Mutating a minibinder against a staphylococcal IsaB family protein

The target, an immunodominant staphylococcal antigen of the IsaB family, has this sequence: MNNKTLMISSSLLATSLFLGAGVAQANTTTNNNMNQQDMAMNDQMGQTTMMPYYNYDGYTTYDGQFTQAYDFVSALQHDNVMIDGYKVNTAASDKDVVSSKAVYDSMIDMNKDGQVIHITFETKPDTVSKEMFEKAHMTNHMVDEGTTTDGSYMTYETNNGMYQAFFDKHGYLMKVMIR

The starting binder has 71 residues: GVEETIAEIIDLTEIFFQLVGLKFQDFIEQVKITGQFEKEKKEFEKFAENATENFKRLLKKLLKKLEKELQ

Predicted structure:
């Protein structure tokens, strides 16, 4: 049994205490138990390669720590993060945003065909530092970073897309855009 | 200070090994489920390479910071 909701944190001793924990609030419906059952059924009934995934439902501004979870970081790399029932369609060729839908504190951007091409979600302020984010996302490939009038950003490449993290002038995560 | 920078280096090192360990568990589990050893090995090696490159970059920054604090 794999419990991949481990928060990537500072102490090896604290790490052992957090192995069974996860982001308990908005993520109690995480993939750990259901995925194991779904994978077993898929293996018996047909050929489906299991991929890392992560589901988040509800207000993302209640939490910033879920961005530090191993399962979240792994799901980002595999383009398999779902926010409030929406997932970016990385195969969409039309990248022009025509319409947007606000769901809780997330923005779902769609092209003219209704395909989801961006998901932007806000996070709890003053919770995740840029340094914490860099350490947790160490397995993923950073392709760009820079400054903005409002702070700074880092851009990471995924298997078929990318995500960006935006930090305020004090170096704390404000929002993430998946695209 | 020096003591805080040393703690940051220790923290970075602990996180690196934690991540590699978790990814290795993923590799083993995926091999058991899919039977595709070479595919899963390539996936593990890609993540390990990324983690190693980022670890070295972050460590170099902290070692330069420590050098300045010791002067």
């Amino acid at each position: 049994m794999n419990n991949k909701t481990l928060m990537i944190s500072s102490s090896l001793l604290a790490t052992s205490l957090f192995l069974g924990a996860g982001v308990a609030q908005a993520n109690t419906t995480t993939n750990n138990n259901m995925n194991q059952q779904d994978m077993a059924m898929n293996d018996q009934m047909g050929q489906t390669t299991m991929m890392p995934y992560y589901n988040y439902d509800g207000y993302t501004t209640y939490d910033g720590q879920f961005t530090q979870a191993y399962d979240f970081v792994s799901a980002l790399q595999h383009d398999n993060v779902m926010i409030d029932g929406y997932k970016v369609n990385t195969a969409a060729s039309d990248k022009d945003v025509v319409s947007s839908k606000a769901v809780y504190d997330s923005m779902i951007d769609m092209n003219k065909d209704g395909q989801v091409i961006h998901i932007t979600f806000e996070t709890k302020p003053d919770t995740v530092s840029k340094e914490m984010f860099e350490k947790a996302h160490m397995t993923n490939h950073m392709v760009d970073e820079g400054t903005t009038t409002d702070g700074s950003y880092m851009t990471y490449e995924t298997n078929n897309g990318m995500y960006q993290a935006f930090f305020d002038k004090h170096g704390y995560l404000m929002k993430v855009m998946i695209r | 200070g020096v003591e805080e920078t040393i703690a940051e280096i220790i923290d970075l090192t602990e996180i690196f090994f934690q991540l590699v360990g978790l990814k290795f568990q993923d590799f083993i589990e995926q091999v058991k489920i899919t039977g595709q050893f070479e595919k899963e090995k390539k996936e593990f090696e890609k993540f390990a390479e990324n983690a190693t490159e980022n670890f070295k970059r972050l460590l170099k920054k902290l070692l330069k910071k420590l050098e300045k604090e010791l002067q």

The binder meets the target with two helices. Helix 1 lies against the target's K4 to S10 stretch, Y70, K135 and M138, while helix 2 runs along target residues E134 to H141 and reaches Q77, H78 and N159. The structures and binding effects described here are a prediction model's presumably reasonable estimates, and none has been measured. Each trial mutates the working design, meaning the best binder so far, and is compared with it.

1. L58, on helix 2, only grazes the target's E134 and K135. What does the larger ring of L58Y do? It is expected to hurt. The tyrosine rests against target E134 and M138, but binder R57 loses its salt bridge to E134 and binder N50 its hydrogen bond to the target backbone. The added packing probably costs more than it returns.

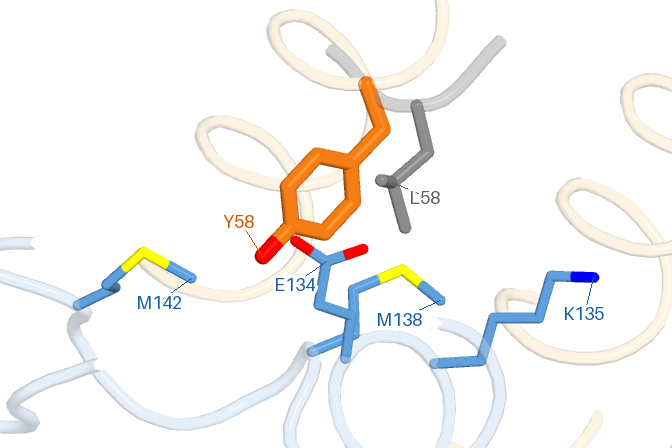
L58Y beside target E134, K135 and M138, with the old side chain gray, the new one orange and target residues blue. Only one of the repeated predictions is pictured each time, with dashes for its possible hydrogen bonds; the discussion ignores those that don't recur across predictions.

2. N54, on helix 2, hydrogen-bonds to the backbone of target M138 and N140. Can the similarly shaped aspartate of N54D stand in? Binding is predicted to suffer badly, and the binder can no longer be placed reliably. Aspartate cannot donate hydrogen bonds as the amide does, and its charge would likely be repelled by backbone carbonyls.

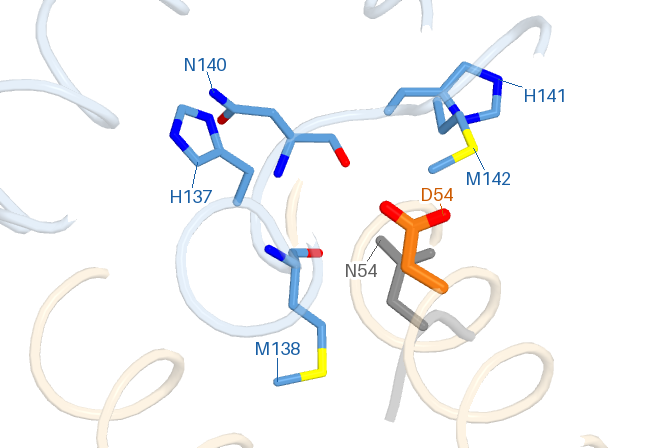
N54D with target M138, N140 and H141.

3. E43, on helix 2, hydrogen-bonds to the target's H78. How does the hydrophobic swap E43I fare? It is predicted to impair binding. Isoleucine finds no lasting partner, so a polar contact seems to be given up for nothing.

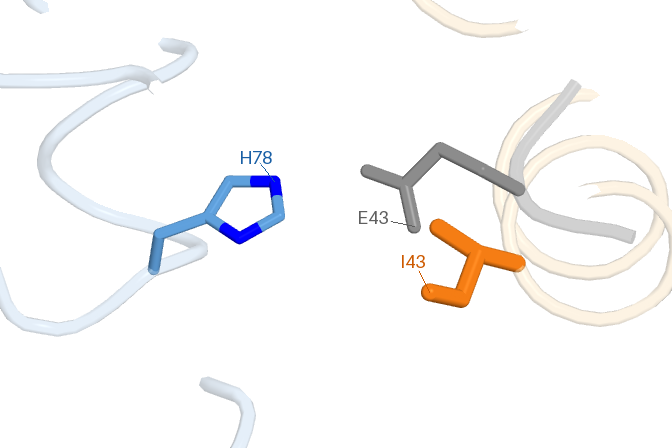
E43I with target H78.

4. E14, on helix 1, just brushes the target's L12. Does removing its charge with E14Q matter? The mutation is expected to help greatly and joins the working design. The glutamine has no persistent target contact, but the backbone of binder L22 now hydrogen-bonds to target Y70, and binder I33 meets target M50. Losing the charge may let the helix settle differently, though local contacts do not explain the gain.

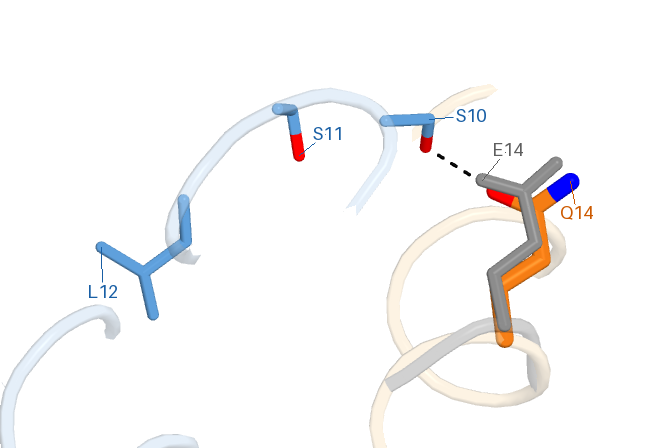
E14Q with target S10, S11 and L12.

5. D26, on helix 1, lies against the target's Y70 and hydrogen-bonds to it. Would D26I suit that aromatic neighbor? A large loss of binding is predicted, with no dependable placement of the binder. Isoleucine offers the tyrosine no hydrogen bond, which suggests that this spot needs a polar group.

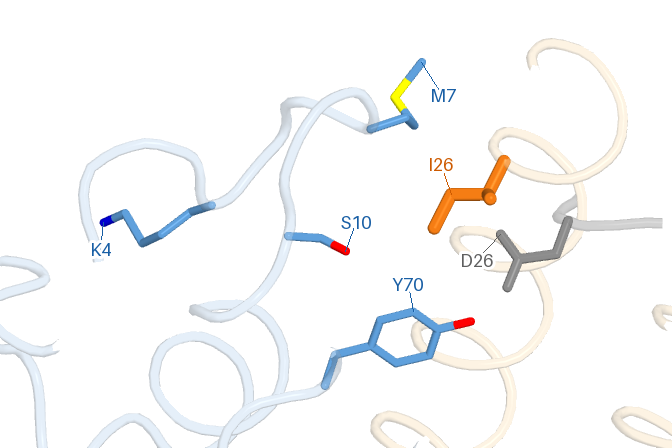
D26I with target K4 and Y70.

6. R57, on helix 2, forms a salt bridge with target E134 and leans on M142. What follows from R57N? It is expected to hurt severely. Asparagine keeps no regular target contact, the binder moves, and L22 and K23 on the other helix lose contacts with target Y70. Arginine's reach and charge probably both help anchor this end.

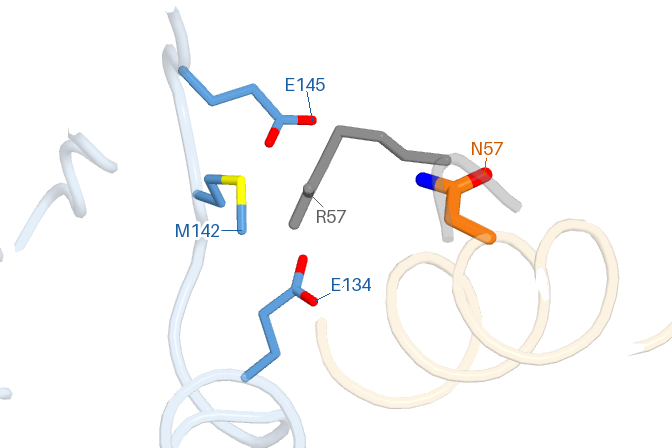
R57N with target E134, M142 and E145.

7. Could a tyrosine, through E43Y, take over the glutamate's hydrogen bond to target H78? The prediction is much weaker binding. The ring finds no stable partner, the binder is displaced, and its A51 leaves target M138. Like isoleucine, tyrosine fails to engage the histidine, and its bulk may add to the cost.

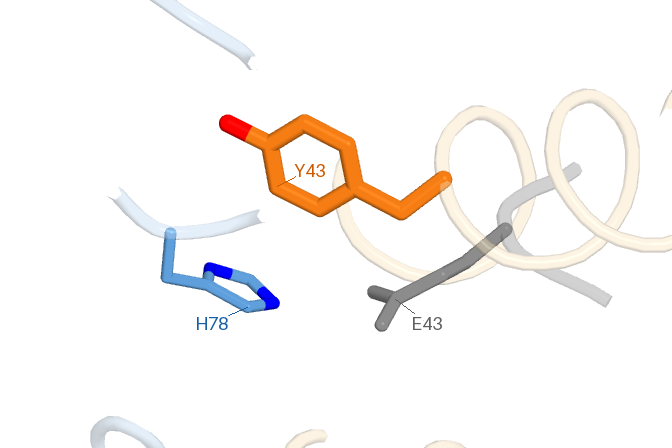
E43Y with target H78.

8. F55, on helix 2, makes only glancing contact with target M138. What happens when F55A removes the ring? It is predicted to impair binding sharply. Alanine still skims M138, yet the binder repositions. Target contacts do not account for this; the ring may support the packing of the binder's own helices.

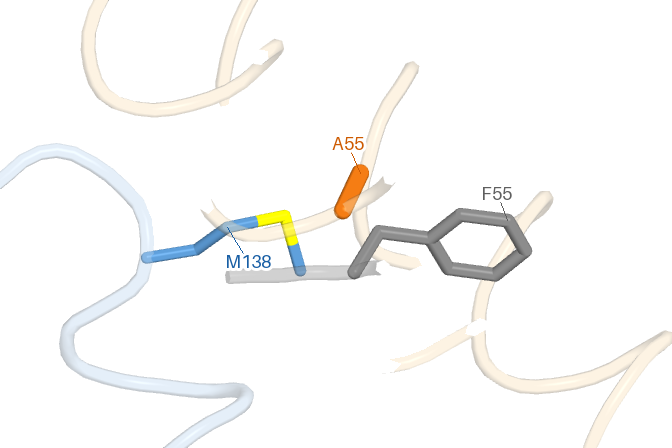
F55A with target M138.

9. N50, on helix 2, hydrogen-bonds to the backbone of target T139 and nestles against T139, N140 and H141. Is the similar size of leucine enough in N50L? This is expected to hurt a great deal. Leucine touches the same residues without the hydrogen bond, and the binder slides, losing contacts with target Y70. The amide likely fixes the helix's position along this loop.

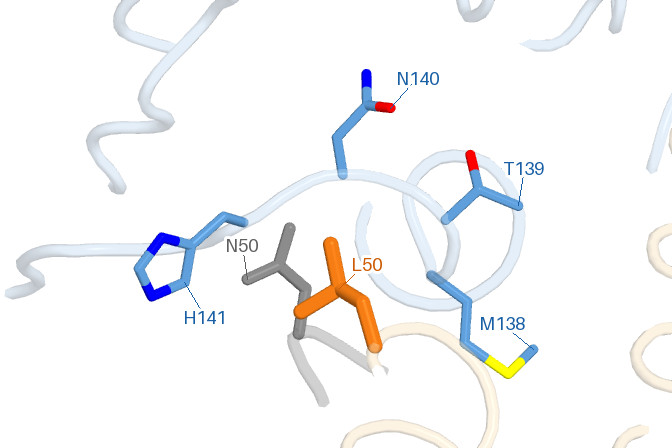
N50L with target T139, N140 and H141.

10. K46, on helix 2, hydrogen-bonds to the target's N159. What comes of K46I? Predicted binding falls steeply. Isoleucine makes no sustained target contact, and binder E43 and N50 lose their hydrogen bonds too. The long lysine may steady this whole stretch of the interface.

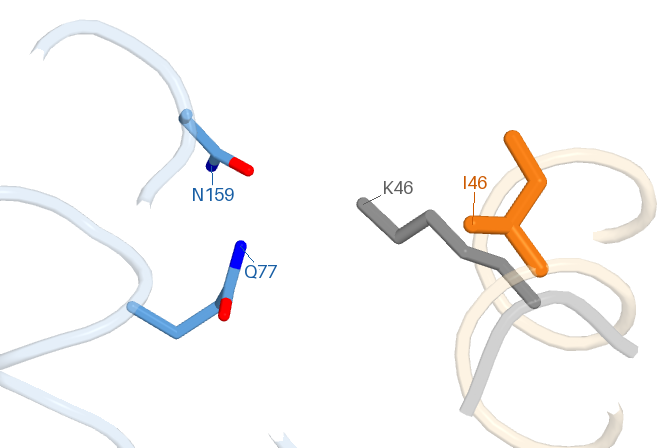
K46I with target Q77 and N159.

11. K23, on helix 1, lies against target Y70 and T139, hydrogen-bonds to S74, and bonds to Y70 through its backbone. Can the small polar residue of K23S serve? It is expected to hurt substantially. Serine keeps the backbone bond and adds its own to Y70, but the other contacts vanish and the binder shifts. It is probably too short to span the site.

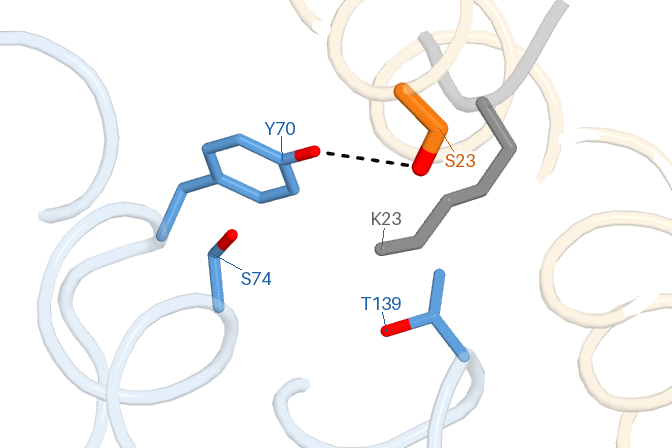
K23S with target Y70, S74 and T139.

12. Q18, on helix 1, rests on the target's I8 and S9. How is the aromatic ring of Q18F received? A major drop in binding is predicted. Phenylalanine contacts target A21 instead, and binder K23 loses touch with target T139. The ring may fit poorly where the slimmer, polar glutamine lies.

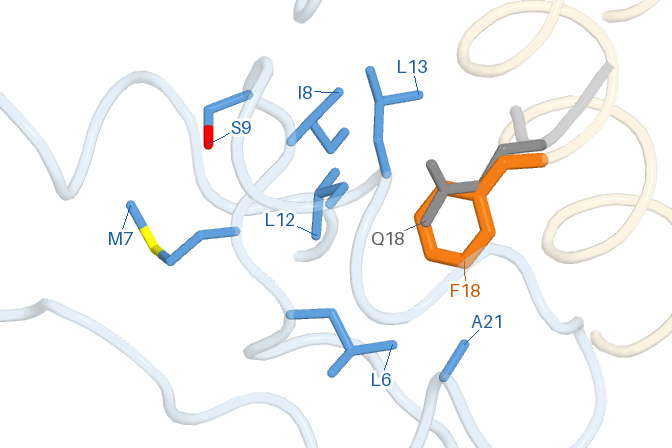
Q18F with target I8, S9 and A21.

13. What if N54A replaces the amide that bonds to the backbone of target M138 and N140 with a small, neutral group? This is predicted to impair binding heavily. Alanine still touches M138, but the hydrogen bonds go and the binder moves. Together with N54D, this points to a need for the amide itself, since avoiding a charge is not enough.

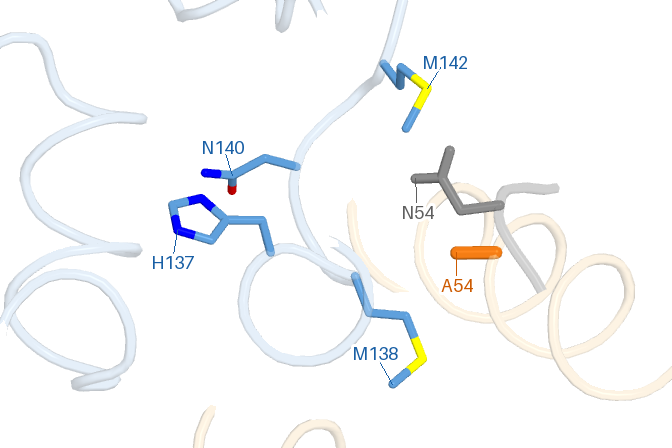
N54A with target M138 and N140.

14. A51, on helix 2, sits against target M138 and T139, with a backbone-to-backbone hydrogen bond to M138. What does A51Y do here? It is expected to hurt. Tyrosine touches both residues, but the backbone bond is lost and the binder rearranges, trading contacts with target Y70 for others. A small side chain likely lets the backbones approach closely.

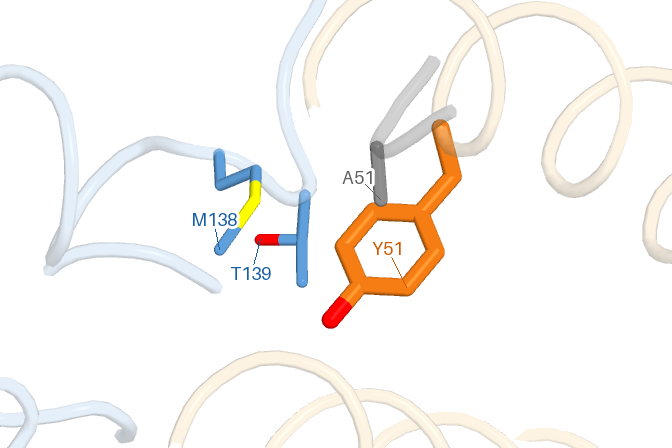
A51Y with target M138 and T139.

15. F47, on helix 2, leans against the target's Q77. What is the effect of trimming it with F47A? The change is predicted to improve binding and is carried forward alongside E14Q. Alanine merely brushes target T139, and binder I15 loses contact with target M138. The contacts leave the gain unexplained, though a bulky ring may be awkward among these polar residues.

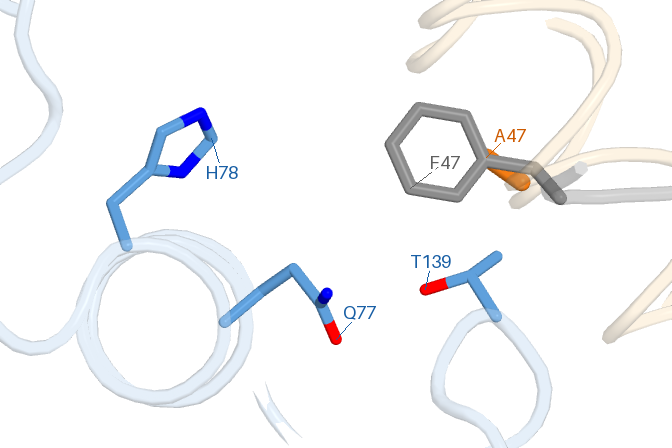
F47A with target Q77, H78 and T139.

16. I33, on helix 1, touches the target's M50. Does the charge introduced by I33K make a difference? Predicted binding is about the same, so I33 stays. Lysine only skims target Q47 and M50, the binder shifts, and its R57 loses a salt bridge to target E145. The M50 contact appears to contribute little.

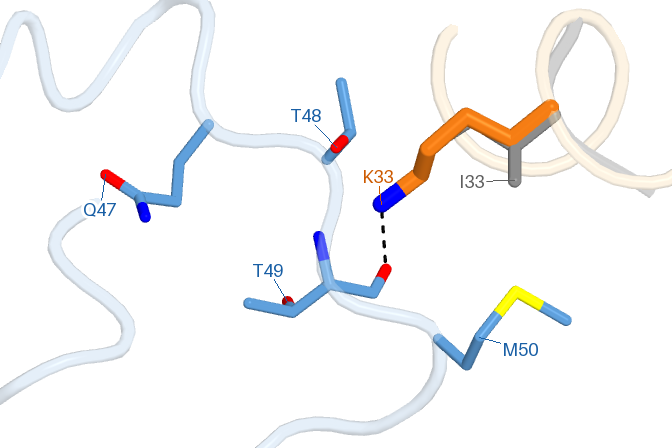
I33K with target Q47 and M50, the old binder laid onto the new pose.

17. L22, on helix 1, contacts target L6 and Y70 and bonds to Y70 through its backbone. How does the polar L22N compare? It is expected neither to help nor to hurt, and L22 stays. Asparagine loses L6, and binder R57 and K61 lose their salt bridges to target E145. The Y70 contacts survive, so they may be what counts here.

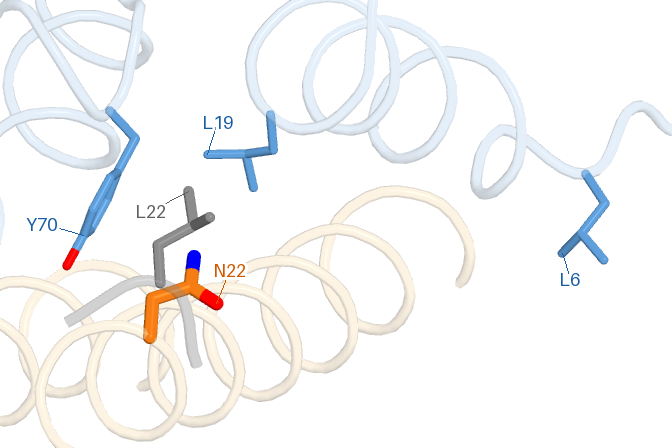
L22N with target L6 and Y70.

18. Q30, on helix 1, lightly touches the target's M50. What does a methionine bring in Q30M? Little change in binding is predicted, and the mutation is not kept. The two methionines meet, while the binder's salt bridges to target E145 again disappear. These effects may cancel, or both may be minor.

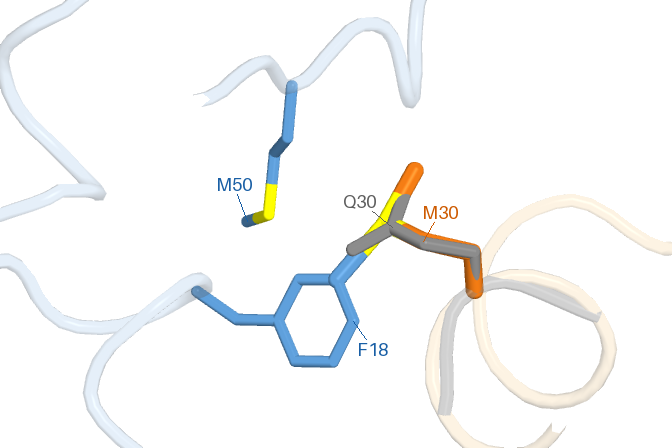
Q30M with target F18 and M50, the old binder laid onto the new pose.

The best design overall is E14Q/F47A. It is predicted to bind far better than the starting binder, with a confidently modelled interface.

Its sequence is: GVEETIAEIIDLTQIFFQLVGLKFQDFIEQVKITGQFEKEKKEFEKAAENATENFKRLLKKLLKKLEKELQ

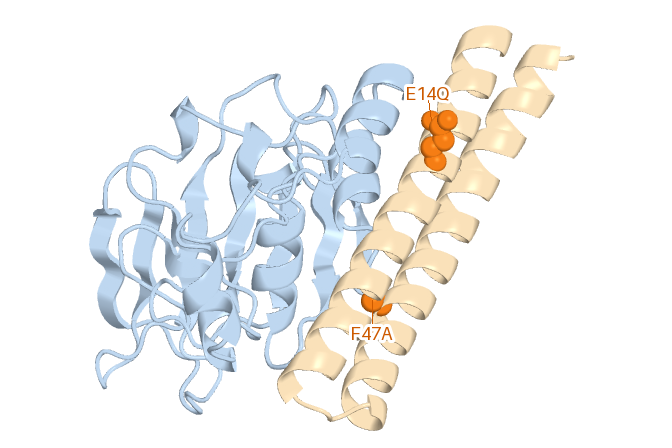
The final complex, with the target pale blue, the binder pale orange and the mutated side chains Q14 and A47 as orange spheres.

The predictions favor a binder that grips the target's M138 to H141 loop with well-placed polar groups. On helix 2, that means asparagines at 50 and 54 to bond with the target backbone, a small alanine at 51, and long, positive side chains at 46 and 57 to reach target N159 and E134. On helix 1, K23 and D26 hold the region around target Y70, calling for a long lysine and a polar acceptor.

The predictions also favor neutral glutamine over glutamate at binder position 14, alanine over phenylalanine at 47, and keeping F55 despite its scant target contact. Binder positions 22, 30 and 33 tolerate the substitutions tried. The changes to avoid are hydrophobic replacements for the hydrogen-bonding residues at 26, 43, 46, 50 and 54, a negative charge at 54, short side chains at 23 and 57, and aromatic rings at 18, 43, 51 and 58.